# Antibody substitutions against a DUF4287 domain

The target is a DUF4287 domain-containing protein from the FCB group.

Target sequence (its residues carry no prefix): MDPLSMEKAMLNNMFEKTGKNIEDWLVLINSCNFFKHGEIVKYLKTKYSLTHGYANLIARKYLANN

Starting antibody (heavy chain H: and light chain L:, each numbered sequentially): VH: QVQLQESGPGLVKPSETLSLTCTVSGGSISSGDYEYGWIRQPPGKGLEWIGSIDDSGTTNYNPSLKSRVTISVDTSKNQFSLKMNSMTAADTAVYYCAREDNDLVRYSGYWVEVGFYYWGQGTLVTVSS VL: QSALTQPPSVSGAPGQRVAISCTGSSANIGTFYGVHWYQQLPRTAPKLLIYGNMFRPSGVPDRFSGSQSGTSASLVITGLQPEDEADYFCQSYDDSLDAAVFGTGTKVTVL

Predicted complex (target, then binder):
Amino acid sequence: MDPLSMEKAMLNNMFEKTGKNIEDWLVLINSCNFFKHGEIVKYLKTKYSLTHGYANLIARKYLANN
Amino acid sequence: QVQLQESGPGLVKPSETLSLTCTVSGGSISSGDYEYGWIRQPPGKGLEWIGSIDDSGTTNYNPSLKSRVTISVDTSKNQFSLKMNSMTAADTAVYYCAREDNDLVRYSGYWVEVGFYYWGQGTLVTVSS
Amino acid sequence: QSALTQPPSVSGAPGQRVAISCTGSSANIGTFYGVHWYQQLPRTAPKLLIYGNMFRPSGVPDRFSGSQSGTSASLVITGLQPEDEADYFCQSYDDSLDAAVFGTGTKVTVL
Repeated sequence: MDPLSMEKAMLNNMFEKTGKNIEDWLVLINSCNFFKHGEIVKYLKTKYSLTHGYANLIARKYLANN
Repeated sequence: QVQLQESGPGLVKPSETLSLTCTVSGGSISSGDYEYGWIRQPPGKGLEWIGSIDDSGTTNYNPSLKSRVTISVDTSKNQFSLKMNSMTAADTAVYYCAREDNDLVRYSGYWVEVGFYYWGQGTLVTVSS
Repeated sequence: QSALTQPPSVSGAPGQRVAISCTGSSANIGTFYGVHWYQQLPRTAPKLLIYGNMFRPSGVPDRFSGSQSGTSASLVITGLQPEDEADYFCQSYDDSLDAAVFGTGTKVTVL
């Protein structure tokens, strides 16, 4: 499976796997004023117990928009 | 370019603590979006990830080793370190430090995990009974 | 915790094709985390050969290719060369363990 298809599958499963869709995660992260990938990943894994793959995807999507 | 080099004792007594340091040259630990890891390989065996530390100081550890492993970073020396308590003969291995380069890859509007692109030469640690 | 399963060895004559399987689970390869492959020549550190299932770093010949389907991945070497004799390891991330996981390793022998 290519990386684009993998990302699409994760986005499609995100609500089931994490409890929020990508848009809701981005709103949440935006309120926290992070600007480094590692800060966002640490926050998501420690506070919301997200898996590594989902924390990284959310962080990348947030930083790509900013 | 970026180079990683392990340093530390090659011989450790049973029950004692292993302490290894990885020195990074040709780049700064505090710059970029990098993860720095420790991986070991018992002689004639496969690779085992021990743990990693990122640019914000966040660690992640192999669950089977977590109770006795500490990874840390010293940005003033551009180094990251491994401490592993309660060493046994089963811990005899070549220990590698390595770096993942997450900022090297962007394809068609998404990021691709690269894995460990830069590796040290490895250092053999023998636990003598 | 589980390693990813690889055949212990494969062999081929120069010029032939060999394939190395990497079998995991829905917790690792099946989670859409990319599979990486490393080549380890005798007495050297591993070298990144393939990342994200199928991408080659600069300097890796196109006779090396990777793919992923379901919970398994494959490394294919075409045009096998004597210098390809090495150990090969796959690597993924296991979400249930929150850990990087390596394959058991495959020795490639060139006959």

All structures and substitution effects here are computed predictions, not measurements.

## H:E100S and L:F55I

Q: Is binding predicted to improve with these substitutions?

A: Yes, and this mutant becomes the parent sequence. Position H:100 has no steady contact before or after. In CDR-L2, L:Ile55 keeps phenylalanine's nonpolar contact with Pro3, while L:Met54 gains Pro3 and L:Tyr33 gains His52. Neither substitution can be credited alone.

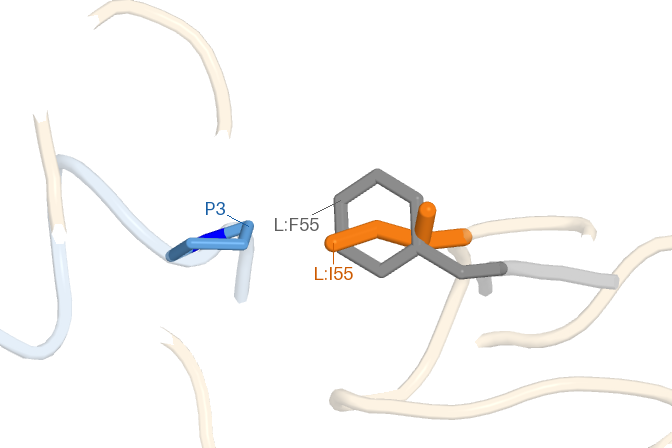
L:F55I beside Pro3, with the old side chain gray, the new one orange and target residues blue. Throughout, dashed lines are the polar contacts of just the one model drawn; a bond that most other predictions lack is treated as absent in the text.

## L:N53T and L:Y93R

Q: Would this pair change predicted binding?

A: Yes, it is far weaker. L:Thr53 trades a hydrogen bond to the Met1 backbone for contact with Met6. In CDR-L3, L:Arg93 meets His52 as tyrosine did, but the pose shifts.

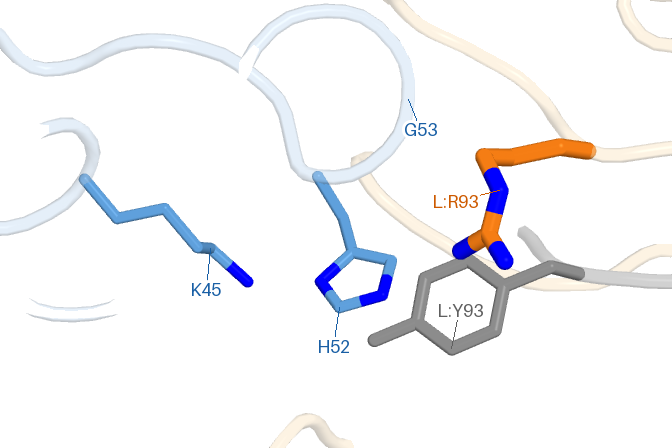
L:Y93R with Lys45, His52 and Gly53.

## L:Y93K

Q: After L:Y93K alone, how well should the antibody bind?

A: Probably far less well, and no reliable pose emerges. A flexible cation near Lys45 may be a poor replacement for a ring against His52.

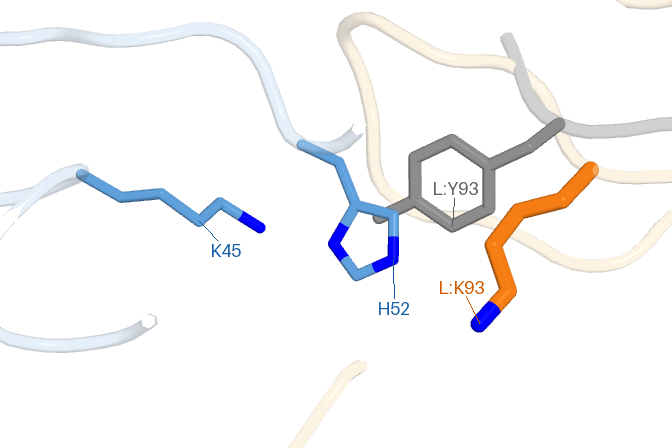
L:Y93K with Lys45 and His52.

## L:Y93M and L:D95N

Q: Where does this mutant stand against the parent sequence in predicted binding?

A: Far behind, with its placement uncertain. The original residues contact His52 and Thr51. Methionine is uncharged, so losing the ring may matter in itself, though L:D95N could also contribute.

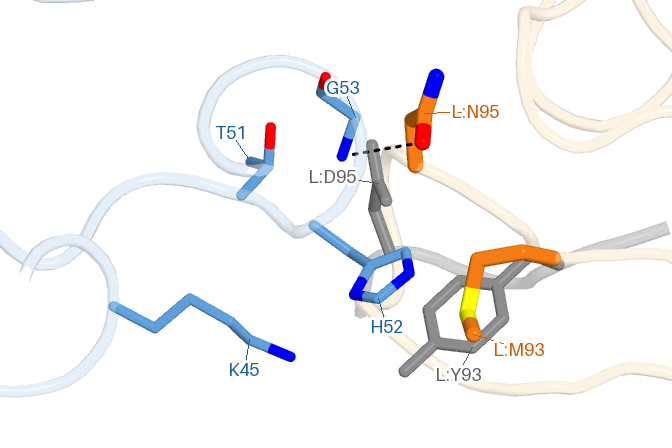
L:Y93M and L:D95N with Lys45, Thr51, His52 and Gly53.

## L:D95E

Q: Does L:D95E improve modelled binding?

A: No, it weakens it. The longer acid leaves Thr51 for a salt bridge with Lys17. H:Glu35 gains His52, but L:Tyr33 and L:Tyr93 lose it, and L:Met54 loses Pro3. The new bridge apparently cannot repay the lost packing.

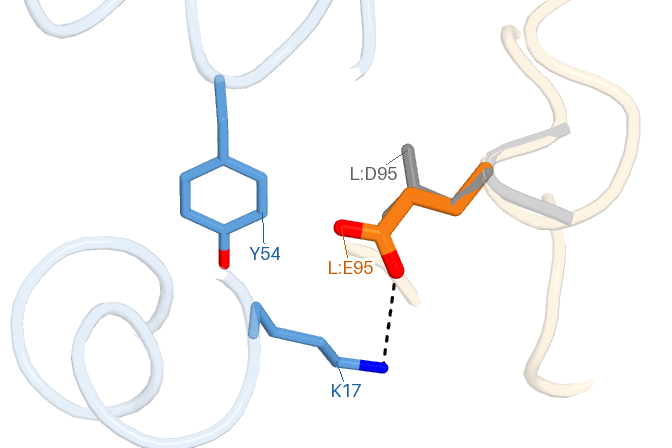
L:D95E with Lys17 and Tyr54, the old binder laid onto the new pose.

## H:D33N, H:S56K, L:I55V and L:D98L

Q: Would these four alter expected binding?

A: Yes, it is far weaker, with no dependable pose. The original residues contact His37, Gly38, Pro3 and Lys45, respectively. Leucine cannot keep the Lys45 salt bridge, one of several possible causes.

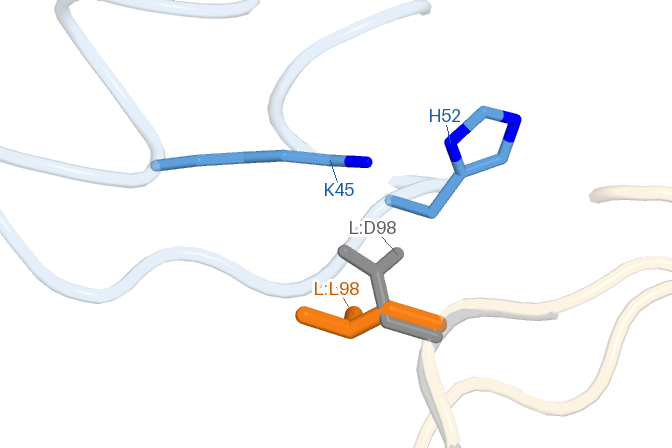
L:D98L with Lys45 and His52, the mutant laid onto the earlier pose.

## H:D55T, H:N102D, H:Y110F and L:Y93F

Q: How well is this mutant expected to bind?

A: Less well than the parent sequence. Both phenylalanines keep tyrosine's packing, and H:Phe110 adds Pro3 to Leu4 and Glu7. Position H:102 loses only faint contacts. In CDR-H2, H:Thr55 drops aspartate's hydrogen bonds to Lys36 and Gly38, a plausible cost.

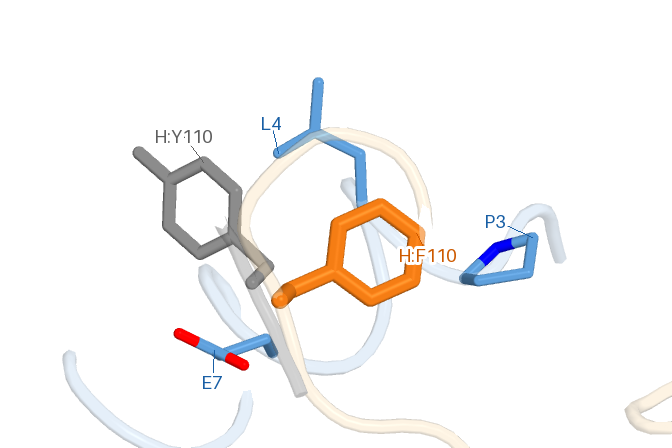
H:Y110F with Pro3, Leu4 and Glu7.

## H:D55G, H:Y110L, L:F32L and L:I55L

Q: Where do the predictions place this mutant?

A: Behind the parent sequence. H:Gly55 also gives up those hydrogen bonds, and L:Leu55 only grazes Pro3, although H:Leu110 holds its patch. In CDR-L1, phenylalanine covers Met1, Met6, Ala9 and Met10, whereas L:Leu32 keeps only Met10 and reaches Gly53 and Tyr54. Either the lost bonds or the lost coverage could matter.

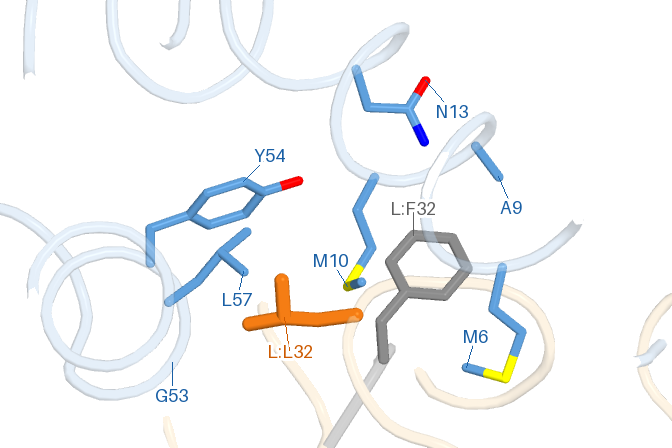
L:F32L with Met6, Ala9, Met10, Asn13, Gly53, Tyr54 and Leu57.

## H:T58K and H:E113Q

Q: Is this pair predicted to bind better?

A: No, worse. H:Lys58 keeps threonine's contact with Lys42 but brings like charges together. In CDR-H3, neutral H:Gln113 loses the Arg60 salt bridge, although H:Asp103 forms one instead. Their separate effects are unresolved.

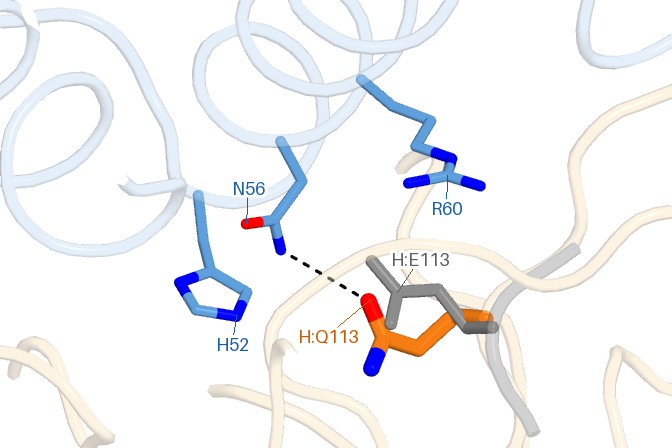
H:E113Q with His52, Asn56 and Arg60.

## H:Y107D, H:E113D, L:F32Y and L:Y93F

Q: Would these substitutions make a difference to modelled binding?

A: Essentially none, so the parent sequence stays. H:Asp107 loses Pro3 and H:Asp113 loses Arg60, while H:Trp111 gains contacts with Glu7, Asn56 and Leu57. L:Tyr32 and L:Phe93 preserve their packing, suggesting that the rings matter more than a hydroxyl.

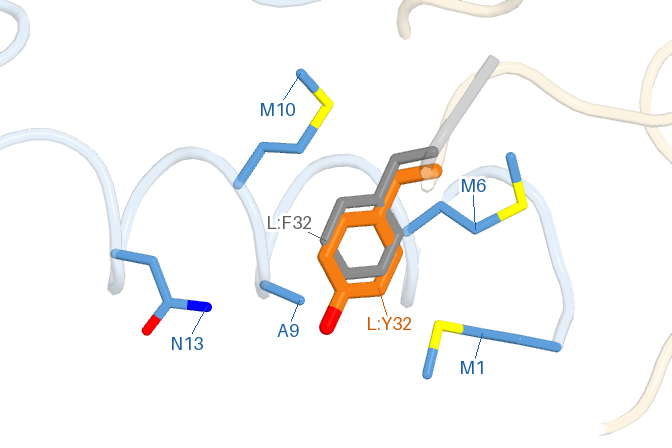
L:F32Y with Met1, Met6, Ala9, Met10 and Asn13.

## H:D33N, H:N102V, L:N53T and L:Y93T

Q: After these substitutions, how well should the antibody bind?

A: Probably far less well, and no pose is trustworthy. The replaced residues contact His37, Arg60 (faintly), Met1 and His52. Losing the L:93 ring again may be enough, but it is not isolated here.

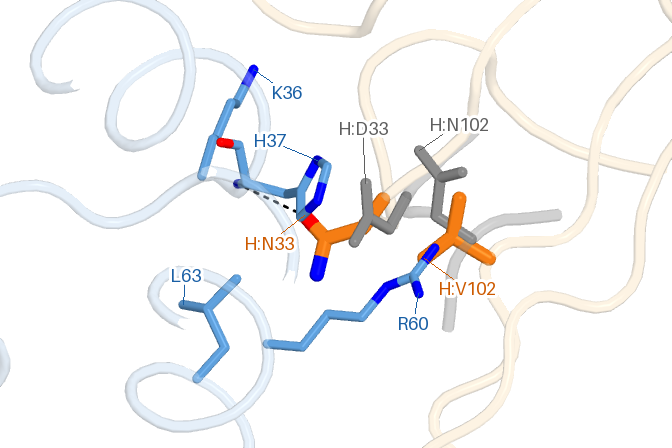
H:D33N and H:N102V with Lys36, His37, Arg60 and Leu63.

## L:D98W

Q: Where does L:D98W stand in predicted binding?

A: Far behind the parent sequence, without a credible pose. A bulky neutral ring replaces the CDR-L3 acid paired with Lys45. Lost charge pairing, crowding or both may be responsible.

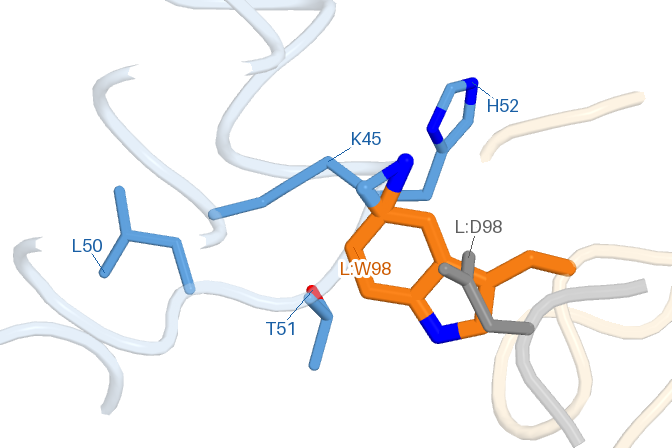
L:D98W with Lys45, Leu50, Thr51 and His52.

## L:Y33N

Q: Does L:Y33N improve predicted binding?

A: Yes, greatly, and it is carried forward. This CDR-L1 position trades packing on His52 for a hydrogen bond to the Gly53 backbone. H:Glu113 now packs against and hydrogen-bonds to His52, and H:Trp111 gains a backbone hydrogen bond with Glu7. The small amide may let CDR-H3 settle more closely.

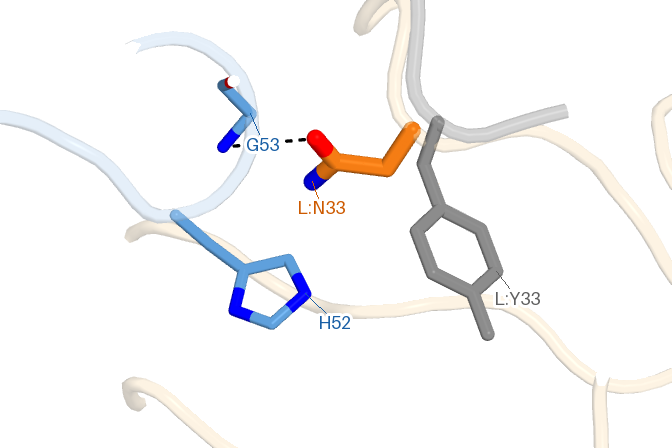
L:Y33N with His52 and Gly53.

## H:D55H, H:W111D, L:N53M and L:Y93S

Q: Would this set change expected binding?

A: Yes, it is far weaker, and the pose moves. H:Asp111 gains a salt bridge with Arg60 but loses the Glu7 bond. H:His55 and L:Met53 lose their hydrogen bonds, and L:Ser93 loses one to Lys45 and scarcely reaches His52. The bridge evidently does not compensate.

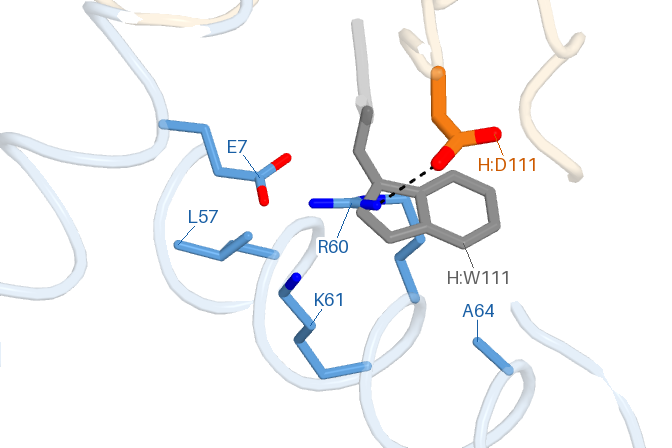
H:W111D with Glu7, Leu57, Arg60, Lys61 and Ala64.

## L:M54S

Q: With L:M54S, how well should the antibody bind?

A: Probably about as well as before, and the parent sequence is kept. Serine merely brushes Asp2 and Pro3, where methionine packs, so this CDR-L2 contact seems dispensable.

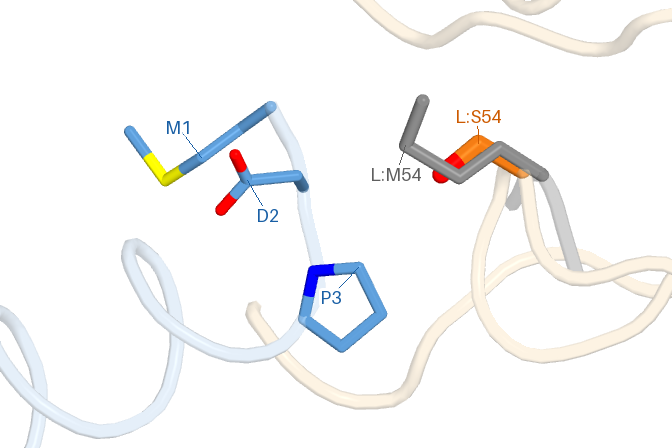
L:M54S with Met1, Asp2 and Pro3.

## L:N33R and L:D98L

Q: Where does this pair stand in modelled binding?

A: Far behind the parent sequence, with no reliable placement. It removes both the amide that bonds to Gly53 and the acid that pairs with Lys45, and either loss could contribute.

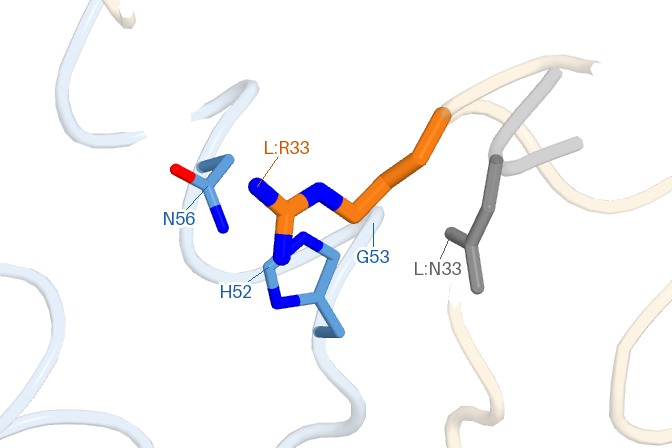
L:N33R with His52, Gly53 and Asn56, the mutant laid onto the earlier pose.

## H:Y34D, H:T58S, H:W111Y and L:I55L

Q: Is binding predicted to improve with these four?

A: Yes, and all are kept. H:Tyr111 retains tryptophan's Glu7 bond and Arg60 packing while adding Asn56 and Leu57. H:Ser58 loosens contact with Lys42, L:Leu55 stays on Pro3, and position H:34 still has no steady partner. The broader packing at H:111 may help, but is not tested alone.

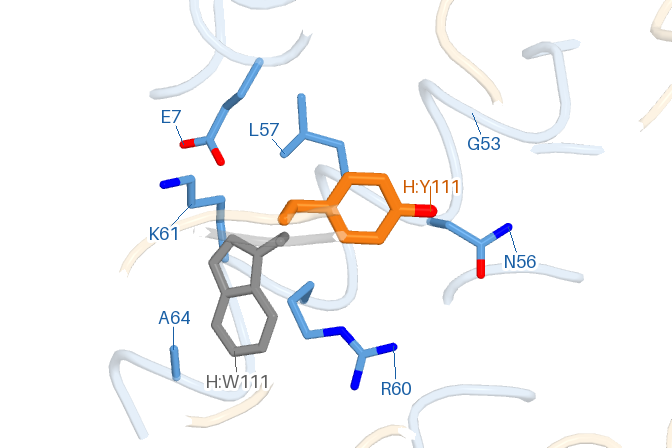
H:W111Y with Glu7, Gly53, Asn56, Leu57, Arg60, Lys61 and Ala64.

## What the target wants

The best design overall, predicted to bind far better than the start, carries H:Y34D, H:T58S, H:E100S, H:W111Y, L:Y33N and L:F55L.

Final sequence: VH: QVQLQESGPGLVKPSETLSLTCTVSGGSISSGDDEYGWIRQPPGKGLEWIGSIDDSGSTNYNPSLKSRVTISVDTSKNQFSLKMNSMTAADTAVYYCARSDNDLVRYSGYYVEVGFYYWGQGTLVTVSS VL: QSALTQPPSVSGAPGQRVAISCTGSSANIGTFNGVHWYQQLPRTAPKLLIYGNMLRPSGVPDRFSGSQSGTSASLVITGLQPEDEADYFCQSYDDSLDAAVFGTGTKVTVL

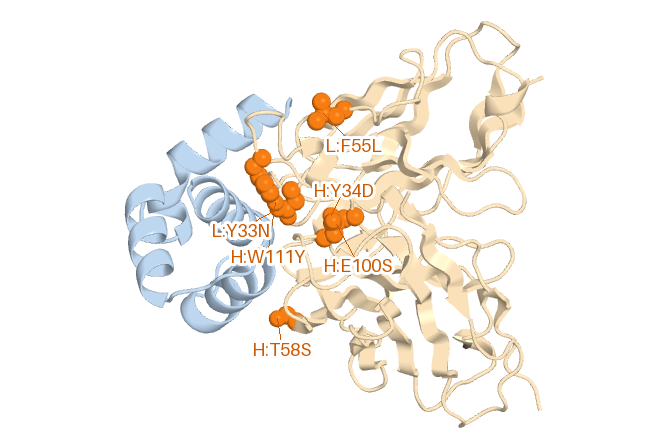
The final complex, with the target pale blue, the binder pale orange and side chains that differ from the start as orange spheres.

The predictions favor an aromatic ring at L:93 against His52, an acid at L:98 for Lys45, and the short aspartate at L:95 beside Thr51. The clearest single gain comes from a small amide at L:33, which bonds to the Gly53 backbone.

Evidence from combined substitutions also favors rings at L:32, over Met6 and Met10, and at H:111, against Leu57 and Arg60. It supports an aliphatic residue at L:55 on Pro3 and aspartate at H:55 for the Lys36 to Gly38 stretch. Position L:54 tolerates a smaller side chain.

The predictions argue against nonaromatic residues at L:93, bulky neutral ones at L:98, and trading established packing or hydrogen bonds for a new salt bridge.